Client: The target is a TIGR03067 domain-containing protein from Gemmata, possibly just one domain of it.

Target sequence: MWYFAIRTPEPRDDFGRFQGEWKLTVADREKQMPITVRVSGDKWTWLVGGTDQKRYAMTLRPDTNPKEIDLTQLTADDAPLQERRGESTGAVVLRGIYTIEGDKAKLVTAPSPLPRPTTFDADDGPPVWVLELQGR

Starting minibinder: MTVEELIEELKRVNEAFDNGEISAEEFKEELSDLFSIAAQEGIDFIQNFLNGEPSDEEYDDFMESAIEFFDLYEELKKKAQ

Folding the sequences together gives this model.
């Protein structure tokens, strides 16, 4: 068997491209929190100093333009976190758009029920997330 | 707690250690506890900022204090080794 440890498949879809550990920064800011985002399967974990702080479940729609991402915040038991908003109750979902190429990704999100952002222009919307791949 | 209050707590815990009022083990535990609180406050703030809530000025103000906290924490963590 030529089991090719030398053959490491490149990711073929955006779900695969997100796998790994990423440094999260806020675009166009000098001061940054030391946040790492670990993506494993559909789970995102935000860490500071190796300590788990927030978790999300990722859903991608890569066939739209711009491509869409939802991050559903999770409880410690990995159930969708529920939040009461006056008379309604609903999951805490960050609705966003993204790009991902090579070792860099960008996101812009807004929390439900606010409308999904349509542009990466920070003058017209929320700040841009910058993710830089640290390792897979 | 605010990040400014957490900085003051770091200073108090450090002084208690220097004065022999707490053990090295207690010092390490207090530092770890304060770090966890500051990390949670920082991530909550960044999430809110990324969702468009705080202003750019609020970001700069918050981050000035957050960096001071983490710089002091790292200094004290080395001291505790």
């Amino acid at each position: 068997m030529w089991y090719f440890a030398i053959r490491t498949p490149e990711p073929r879809d955006d779900f695969g491209r997100f796998q790994g550990e990423w440094k999260l920064t806020v675009a166009d800011r000098e001061k940054q929190m030391p946040i790492t985002v670990r993506v494993s399967g559909d789970k995102w974990t935000w860490l500071v100093g190796g300590t788990d702080q927030k978790r999300y479940a990722m859903t991608l729609r890569p066939d739209t333009n711009p491509k869409e991402i939802d991050l559903t915040q999770l409880t410690a038991d990995d159930a969708p976190l529920q939040e009461r908003r006056g008379e309604s109750t609903g999951a805490v979902v960050l609705r966003g758009i993204y790009t991902i190429e090579g070792d860099k990704a960008k996101l812009v999100t807004a929390p439900s029920p606010l409308p999904r952002p349509t542009t990466f222009d920070a003058d017209d919307g929320p700040p841009v997330w910058v993710l830089e791949l640290q390792g897979r | 707690m605010t990040v400014e209050e957490l900085i003051e707590e770091l200073k108090r815990v450090n002084e208690a250690f220097d004065n022999g009022e707490i053990s090295a083990e207690e010092f390490k535990e207090e530092l770890s506890d304060l770090f966890s609180i500051a990390a949670q406050e920082g991530i909550d703030f960044i999430q809110n900022f990324l969702n468009g809530e705080p202003s750019d000025e609020e970001y700069d103000d918050f981050m000035e204090s957050a960096i001071e906290f983490f710089d002091l924490y790292e200094e004290l963590k080395k001291k505790a080794q």

Consultant: All structures and outcomes here are computed predictions, not measurements.

Client: What happens with binder Leu50 to Met? The leucine rests against the target's Val26, Pro127 and Trp129.

Consultant: The variant is predicted to bind far more weakly. Methionine keeps only Trp129, and binder Ile46 loses the target's Met33. Leucine's branched shape probably fills this nonpolar patch better than a flexible, unbranched chain.

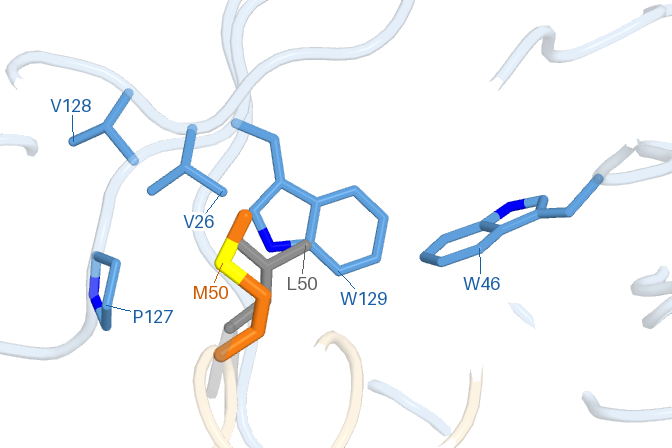
Leu50 to Met near target Val26, Pro127 and Trp129, with the old side chain gray, the new one orange and target residues blue. In every panel, a dashed line is a polar contact in that particular model; the text counts only contacts that most of the models share.

Client: And Ile46 to Trp, where the isoleucine touches the target's Met33 and Ile35?

Consultant: It underperforms badly in silico. The binder cannot be placed reliably, so the new contacts are unknown. The large indole may simply not fit.

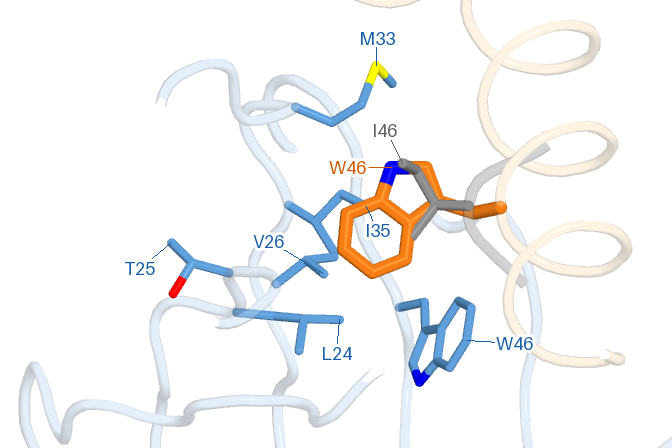
Ile46 to Trp near target Val26, Met33, Ile35 and Trp46.

Client: Binder Asp56 forms a salt bridge with the target's Arg29. What about Asp56 to Arg?

Consultant: The prediction hardly moves, so the starting design remains the baseline. Arginine still lies against Arg29, without the bridge. That charge pair seems dispensable, perhaps because binder Asp60 also pairs with Arg29.

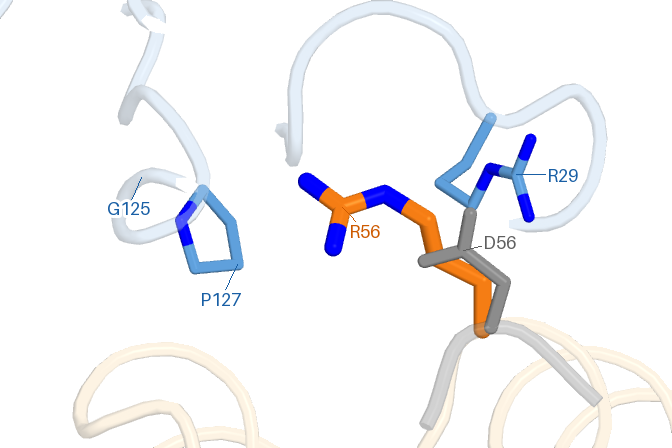
Asp56 to Arg near target Arg29 and Pro127.

Client: How does Phe49 to Met fare? The ring contacts the target's Val26 and Pro127.

Consultant: It is far inferior by the score. No dependable binding arrangement emerges, leaving no contacts to explain why.

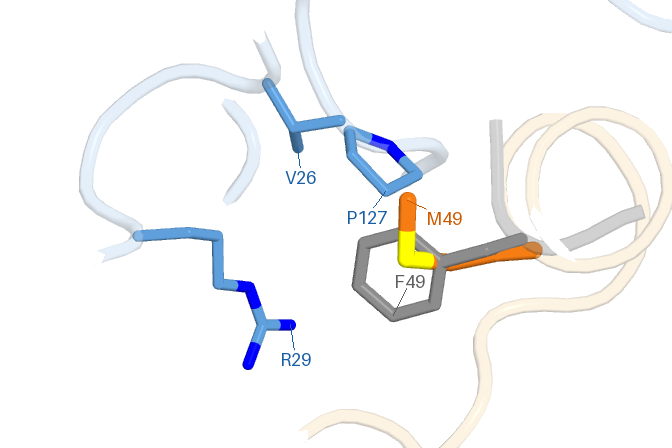
Phe49 to Met near target Val26, Arg29 and Pro127.

Client: On the binder's third helix, Ile67 leans on the target's Lys31. What does Ile67 to Tyr do?

Consultant: The modelled interface improves, and this becomes the baseline. Tyrosine keeps Lys31 and adds a hydrogen bond to the backbone of target Gln32. Anchoring that loop plausibly outweighs the contact binder Phe35 loses with target Val48.

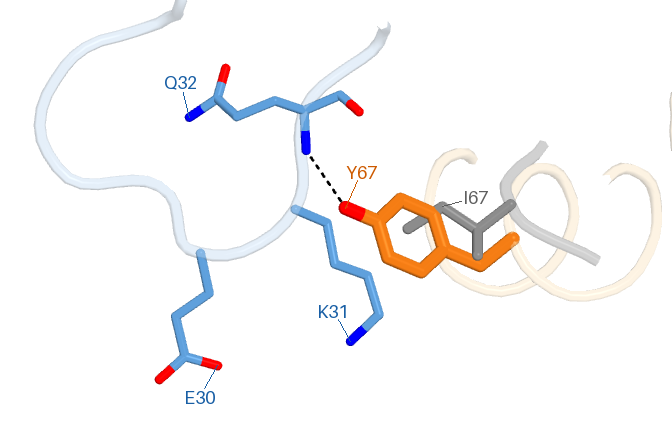
Ile67 to Tyr near target Glu30, Lys31 and Gln32.

Client: What about Ile43 to Thr, in the second helix? In this baseline, isoleucine touches the target's Trp46, Leu47, Val48 and Lys54.

Consultant: This comes out ahead in the prediction and is carried forward. Threonine meets the target's Ile35, Trp46, Gln53 and Lys54. Binder Phe35 regains Val48, binder Ile46 reaches Trp46, and the backbone of binder Gln40 hydrogen-bonds to Gln53. The smaller side chain may let the helix settle closer to the target's strands.

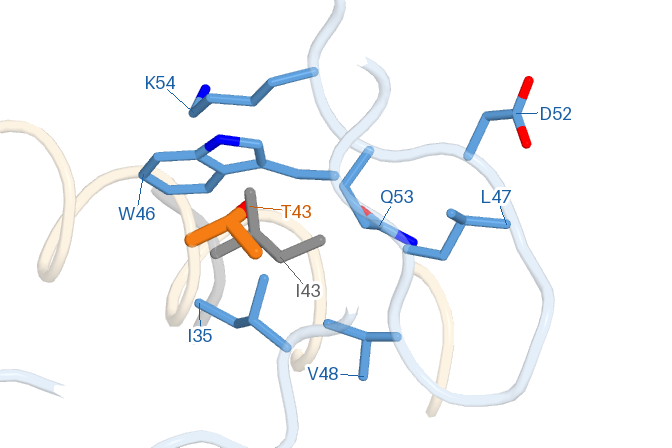
Ile43 to Thr near target Ile35, Trp46, Gln53 and Lys54.

Client: Suppose we combine Phe35 to Gln, Gly42 to Trp, Asn51 to Val and Asp56 to Tyr. On the target, Phe35 covers Val48 and Gly49, Gly42 grazes Met33, Asn51 hydrogen-bonds to Thr109 and touches Pro111, and Asp56 pairs with Arg29.

Consultant: The modelled interface deteriorates sharply. Glutamine only brushes Val48, tryptophan meets Met33 and Val48, valine touches Ala110 and Pro111 without the hydrogen bond, and tyrosine lies against Arg29. Binder Thr43 loses target Ile35, and binder Ile46 and Leu50 lose target Val26. Added bulk might shift the helix, but no single replacement can be blamed.

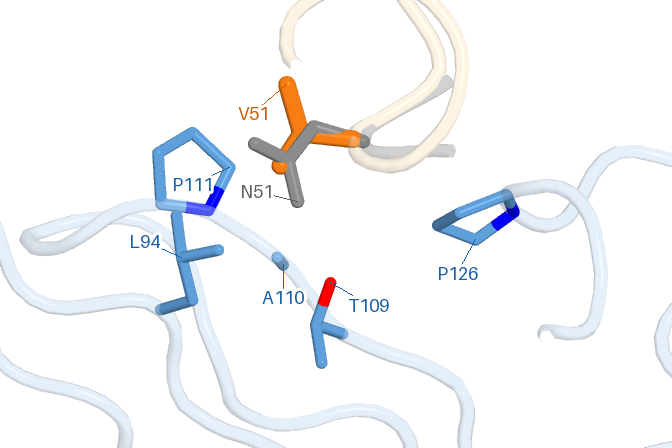
Asn51 to Val near target Thr109, Ala110 and Pro111.

Client: What of Gln47 to Lys, Gly52 to Tyr, Asp56 to Lys and Tyr59 to Leu together? Gln47 touches the target's Trp46 and Lys54 and hydrogen-bonds to its Tyr56 and Gln73. Gly52 skims Pro126 and Pro127, Asp56 pairs with Arg29, and Tyr59 contacts Val26 and Arg29 while bonding to the Lys31 backbone.

Consultant: The variant falls far behind in the prediction, with no trustworthy placement. Disrupting the hydrogen bonds of Gln47 and Tyr59 could be costly, though the effects cannot be separated.

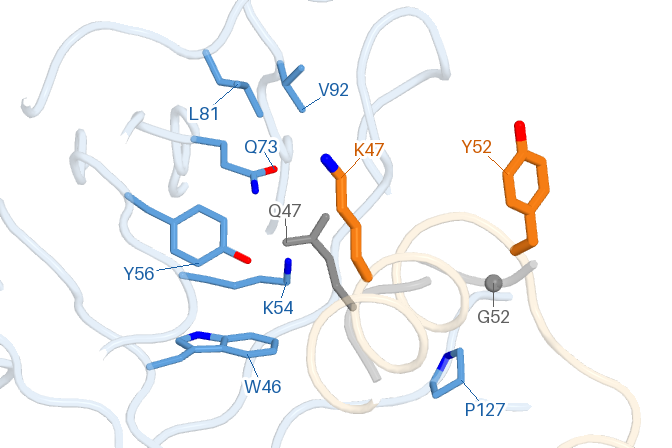
Gln47 to Lys and Gly52 to Tyr, laid onto the earlier design's pose, near target Lys54, Tyr56, Gln73 and Pro127.

Client: Binder Ala39 sits against the target's Val48 and Gln53. Does Ala39 to Gly matter?

Consultant: It is about level by the score, so alanine stays. Glycine makes only faint contact with both, while the backbone of binder Ser36 gains a hydrogen bond to Gln53. The methyl group apparently adds little, or that bond compensates.

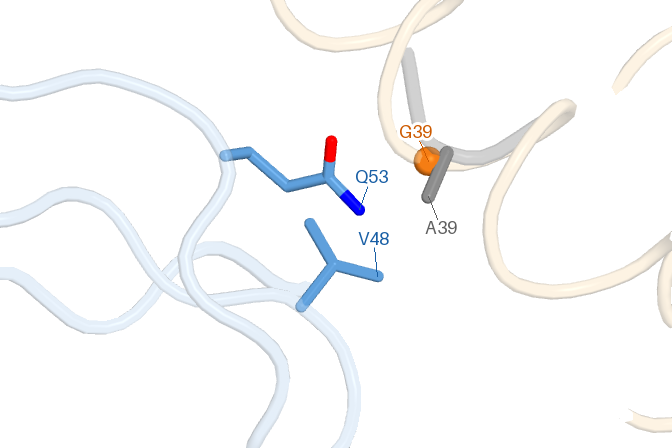
Ala39 to Gly near target Val48 and Gln53.

Client: Consider Ser36 to Asn, Ile37 to Lys, Asn51 to Leu and Ala66 to Met. Ser36 grazes the target's Gln53, Ile37 has no lasting partner, Asn51 bonds to Thr109 and touches Pro111, and Ala66 brushes Met33.

Consultant: This variant outperforms the baseline in silico, and all four replacements are kept. Asn36 hydrogen-bonds to Gln53, Leu51 nestles against Leu94, Thr109, Ala110 and Pro111, and Met66 rests on Met33. Lys37 remains without a partner. Binder Leu50, Tyr59 and Phe70 also gain target Trp46, Lys31 and Pro34, respectively. Broader nonpolar contact and the new bond probably help, but the credit belongs to the group.

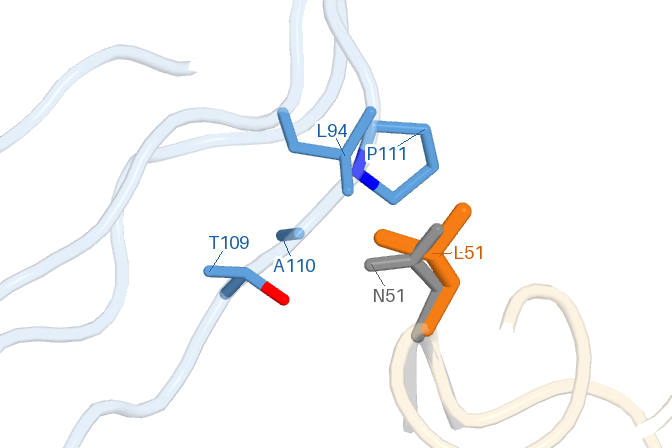
Asn51 to Leu near target Leu94, Thr109, Ala110 and Pro111.

Client: And Ala39 to Leu, with the alanine still against the target's Val48 and Gln53?

Consultant: Predicted binding is weaker. Leucine retains only Val48. Binder Gln47 gains a bond to target Lys54, but binder Phe35 loses Val48 and Gly49, and Asn36 loses its bond to Gln53. The larger side chain likely props this end of the helix away.

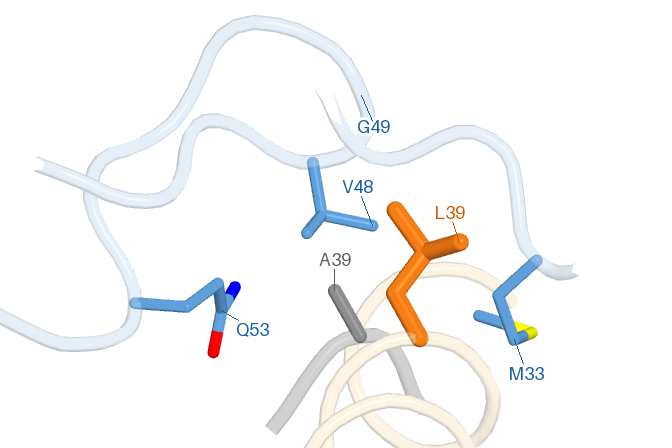
Ala39 to Leu near target Val48, Gly49 and Gln53.

Client: What follows from Ile46 to Val, Leu50 to Met, Glu53 to Ile and Tyr59 to Lys? Ile46 touches the target's Val26, Met33, Ile35 and Trp46, and Leu50 its Val26, Trp46, Pro127 and Trp129. Binder Glu53 has no persistent contact. Tyr59 lies against Arg29 and Lys31, bonding to the latter's backbone.

Consultant: The variant is inferior by a wide margin on the score, and its position on the target is uncertain. Leu50 to Met was damaging alone in the starting design, making it a suspect, though the others may contribute.

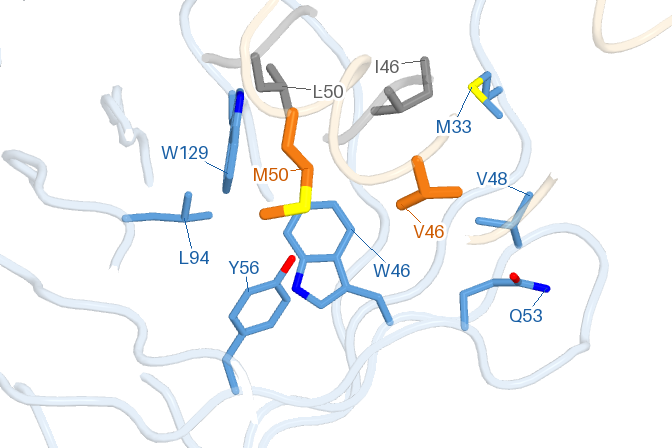
Leu50 to Met and Ile46 to Val near target Met33, Trp46 and Trp129.

Client: How about Thr43 to Glu, Gln47 to Trp, Phe49 to Glu and Asp60 to Gln? On the target, Thr43 contacts Ile35, Trp46, Gln53 and Lys54, while Gln47 touches Trp46 and Lys54 and bonds to Tyr56 and Gln73. Phe49 meets Val26, Arg29 and Pro127, and Asp60 pairs with Arg29.

Consultant: It underperforms severely in silico, with no reliable model of the complex. Charges near nonpolar surfaces, lost polar bonds and tryptophan's bulk are all possible causes.

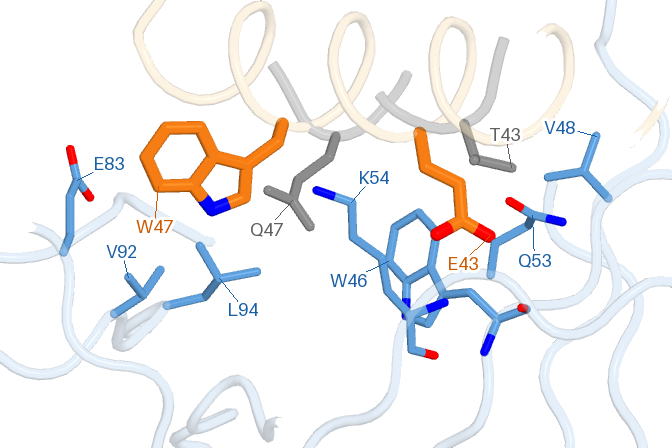
Thr43 to Glu and Gln47 to Trp near target Trp46, Gln53 and Lys54.

Client: What does Phe49 to Gln do by itself, where the ring meets the target's Val26, Arg29 and Pro127?

Consultant: Predicted binding is essentially unchanged, and phenylalanine is retained. Glutamine just skims Val26 and Pro127. Other contacts reshuffle: binder Leu50 trades target Val26 and Trp46 for Leu94, and binder Ile46 gains Trp129. The ring thus appears nonessential here. The contacts don't explain why methionine fared so poorly in the starting design.

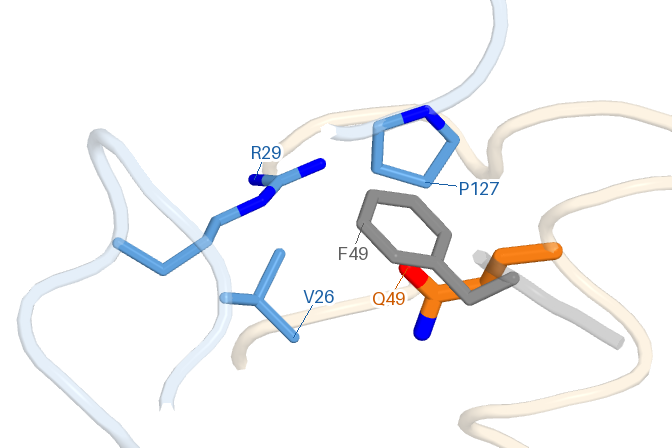
Phe49 to Gln near target Val26, Arg29 and Pro127.

Client: And Ala39 to Trp, in that spot beside the target's Val48 and Gln53?

Consultant: The modelled interface deteriorates greatly. Tryptophan reaches Met33, Pro34 and Val48, but binder Phe35 loses Val48, and both binder Asn36 and the Gln40 backbone lose their bonds to Gln53. With glycine tolerated and leucine unfavorable, crowding is the likely cause.

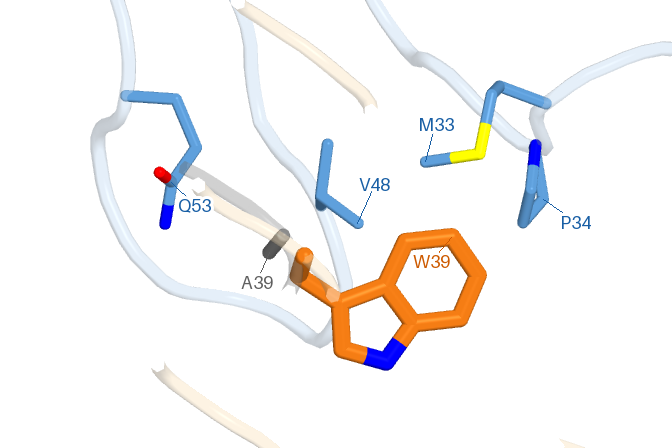
Ala39 to Trp near target Met33, Pro34, Val48 and Gln53.

Client: Binder Met66 rests on the target's Met33. What about Met66 to Ile?

Consultant: The two are roughly tied in the prediction, so methionine stays. Isoleucine also contacts Met33, suggesting either nonpolar shape serves.

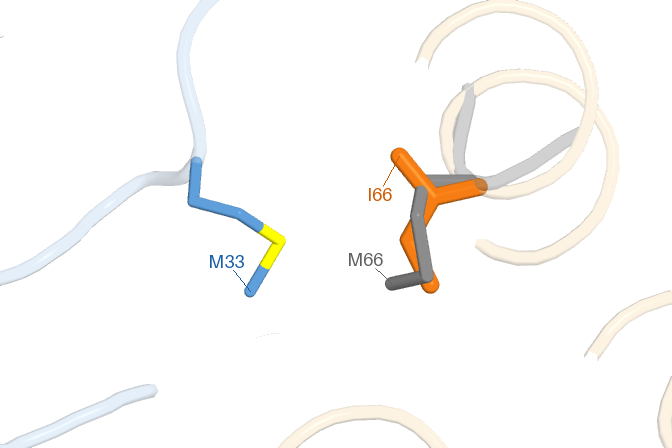
Met66 to Ile near target Met33.

Client: What happens with Gly52 to Glu? This loop glycine lightly touches the target's Pro126 and Pro127.

Consultant: It comes out behind in the prediction. Glutamate finds no stable partner, and binder Tyr59 loses its side-chain packing against target Lys31. The turn between the helices may depend on glycine's flexibility.

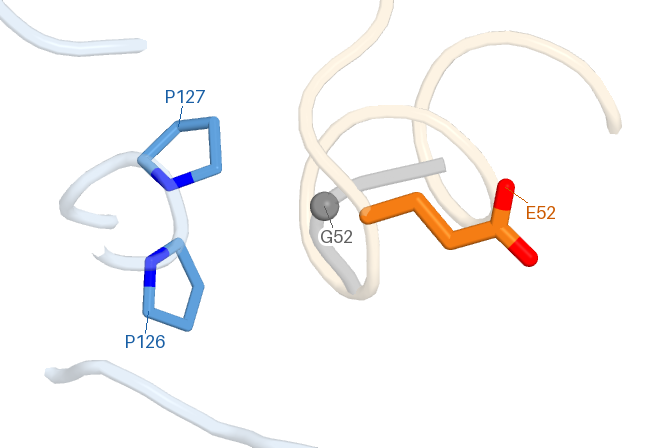
Gly52 to Glu near target Pro126 and Pro127.

Client: Which design is best overall?

Consultant: The one carrying Ser36 to Asn, Ile37 to Lys, Ile43 to Thr, Asn51 to Leu, Ala66 to Met and Ile67 to Tyr. It is far superior to the start by the score, and its interface is predicted with confidence.

Final sequence: MTVEELIEELKRVNEAFDNGEISAEEFKEELSDLFNKAAQEGTDFIQNFLLGEPSDEEYDDFMESMYEFFDLYEELKKKAQ

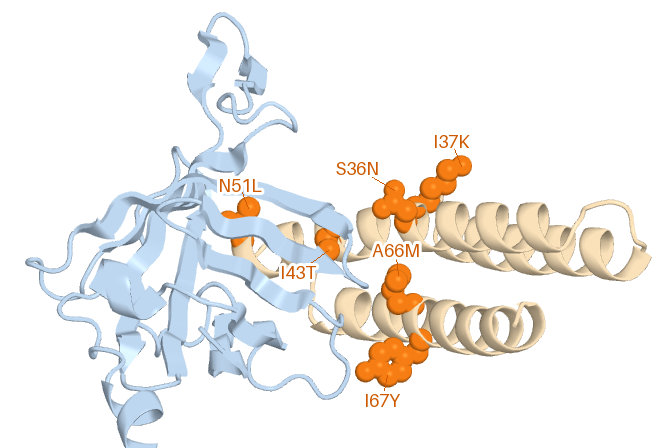
The final complex, with the target pale blue, the binder pale orange and side chains that differ from the start as orange spheres.

Client: So what does this target want from a binder?

Consultant: The predictions favor aliphatic side chains at the center: binder Ile46 and Leu50 against the target's Val26, Trp46 and nearby nonpolar residues. Alongside them, they favor a small residue at 39 and threonine at 43, which seem to let the helix lie close to target Gln53.

On the third helix they favor Tyr67, bonded to the target's Gln32 backbone, while methionine or isoleucine serves at 66. Asn36 and Leu51 are supported only as part of a group. Phe35 and the hydrogen-bonding Gln47 and Tyr59 look worth keeping, though none was replaced alone. The Asp56 salt bridge appears optional, and position 49 tolerates glutamine.

The predictions argue against bulk at 39, tryptophan at 46, methionine at 49 or 50, and glutamate in place of Gly52.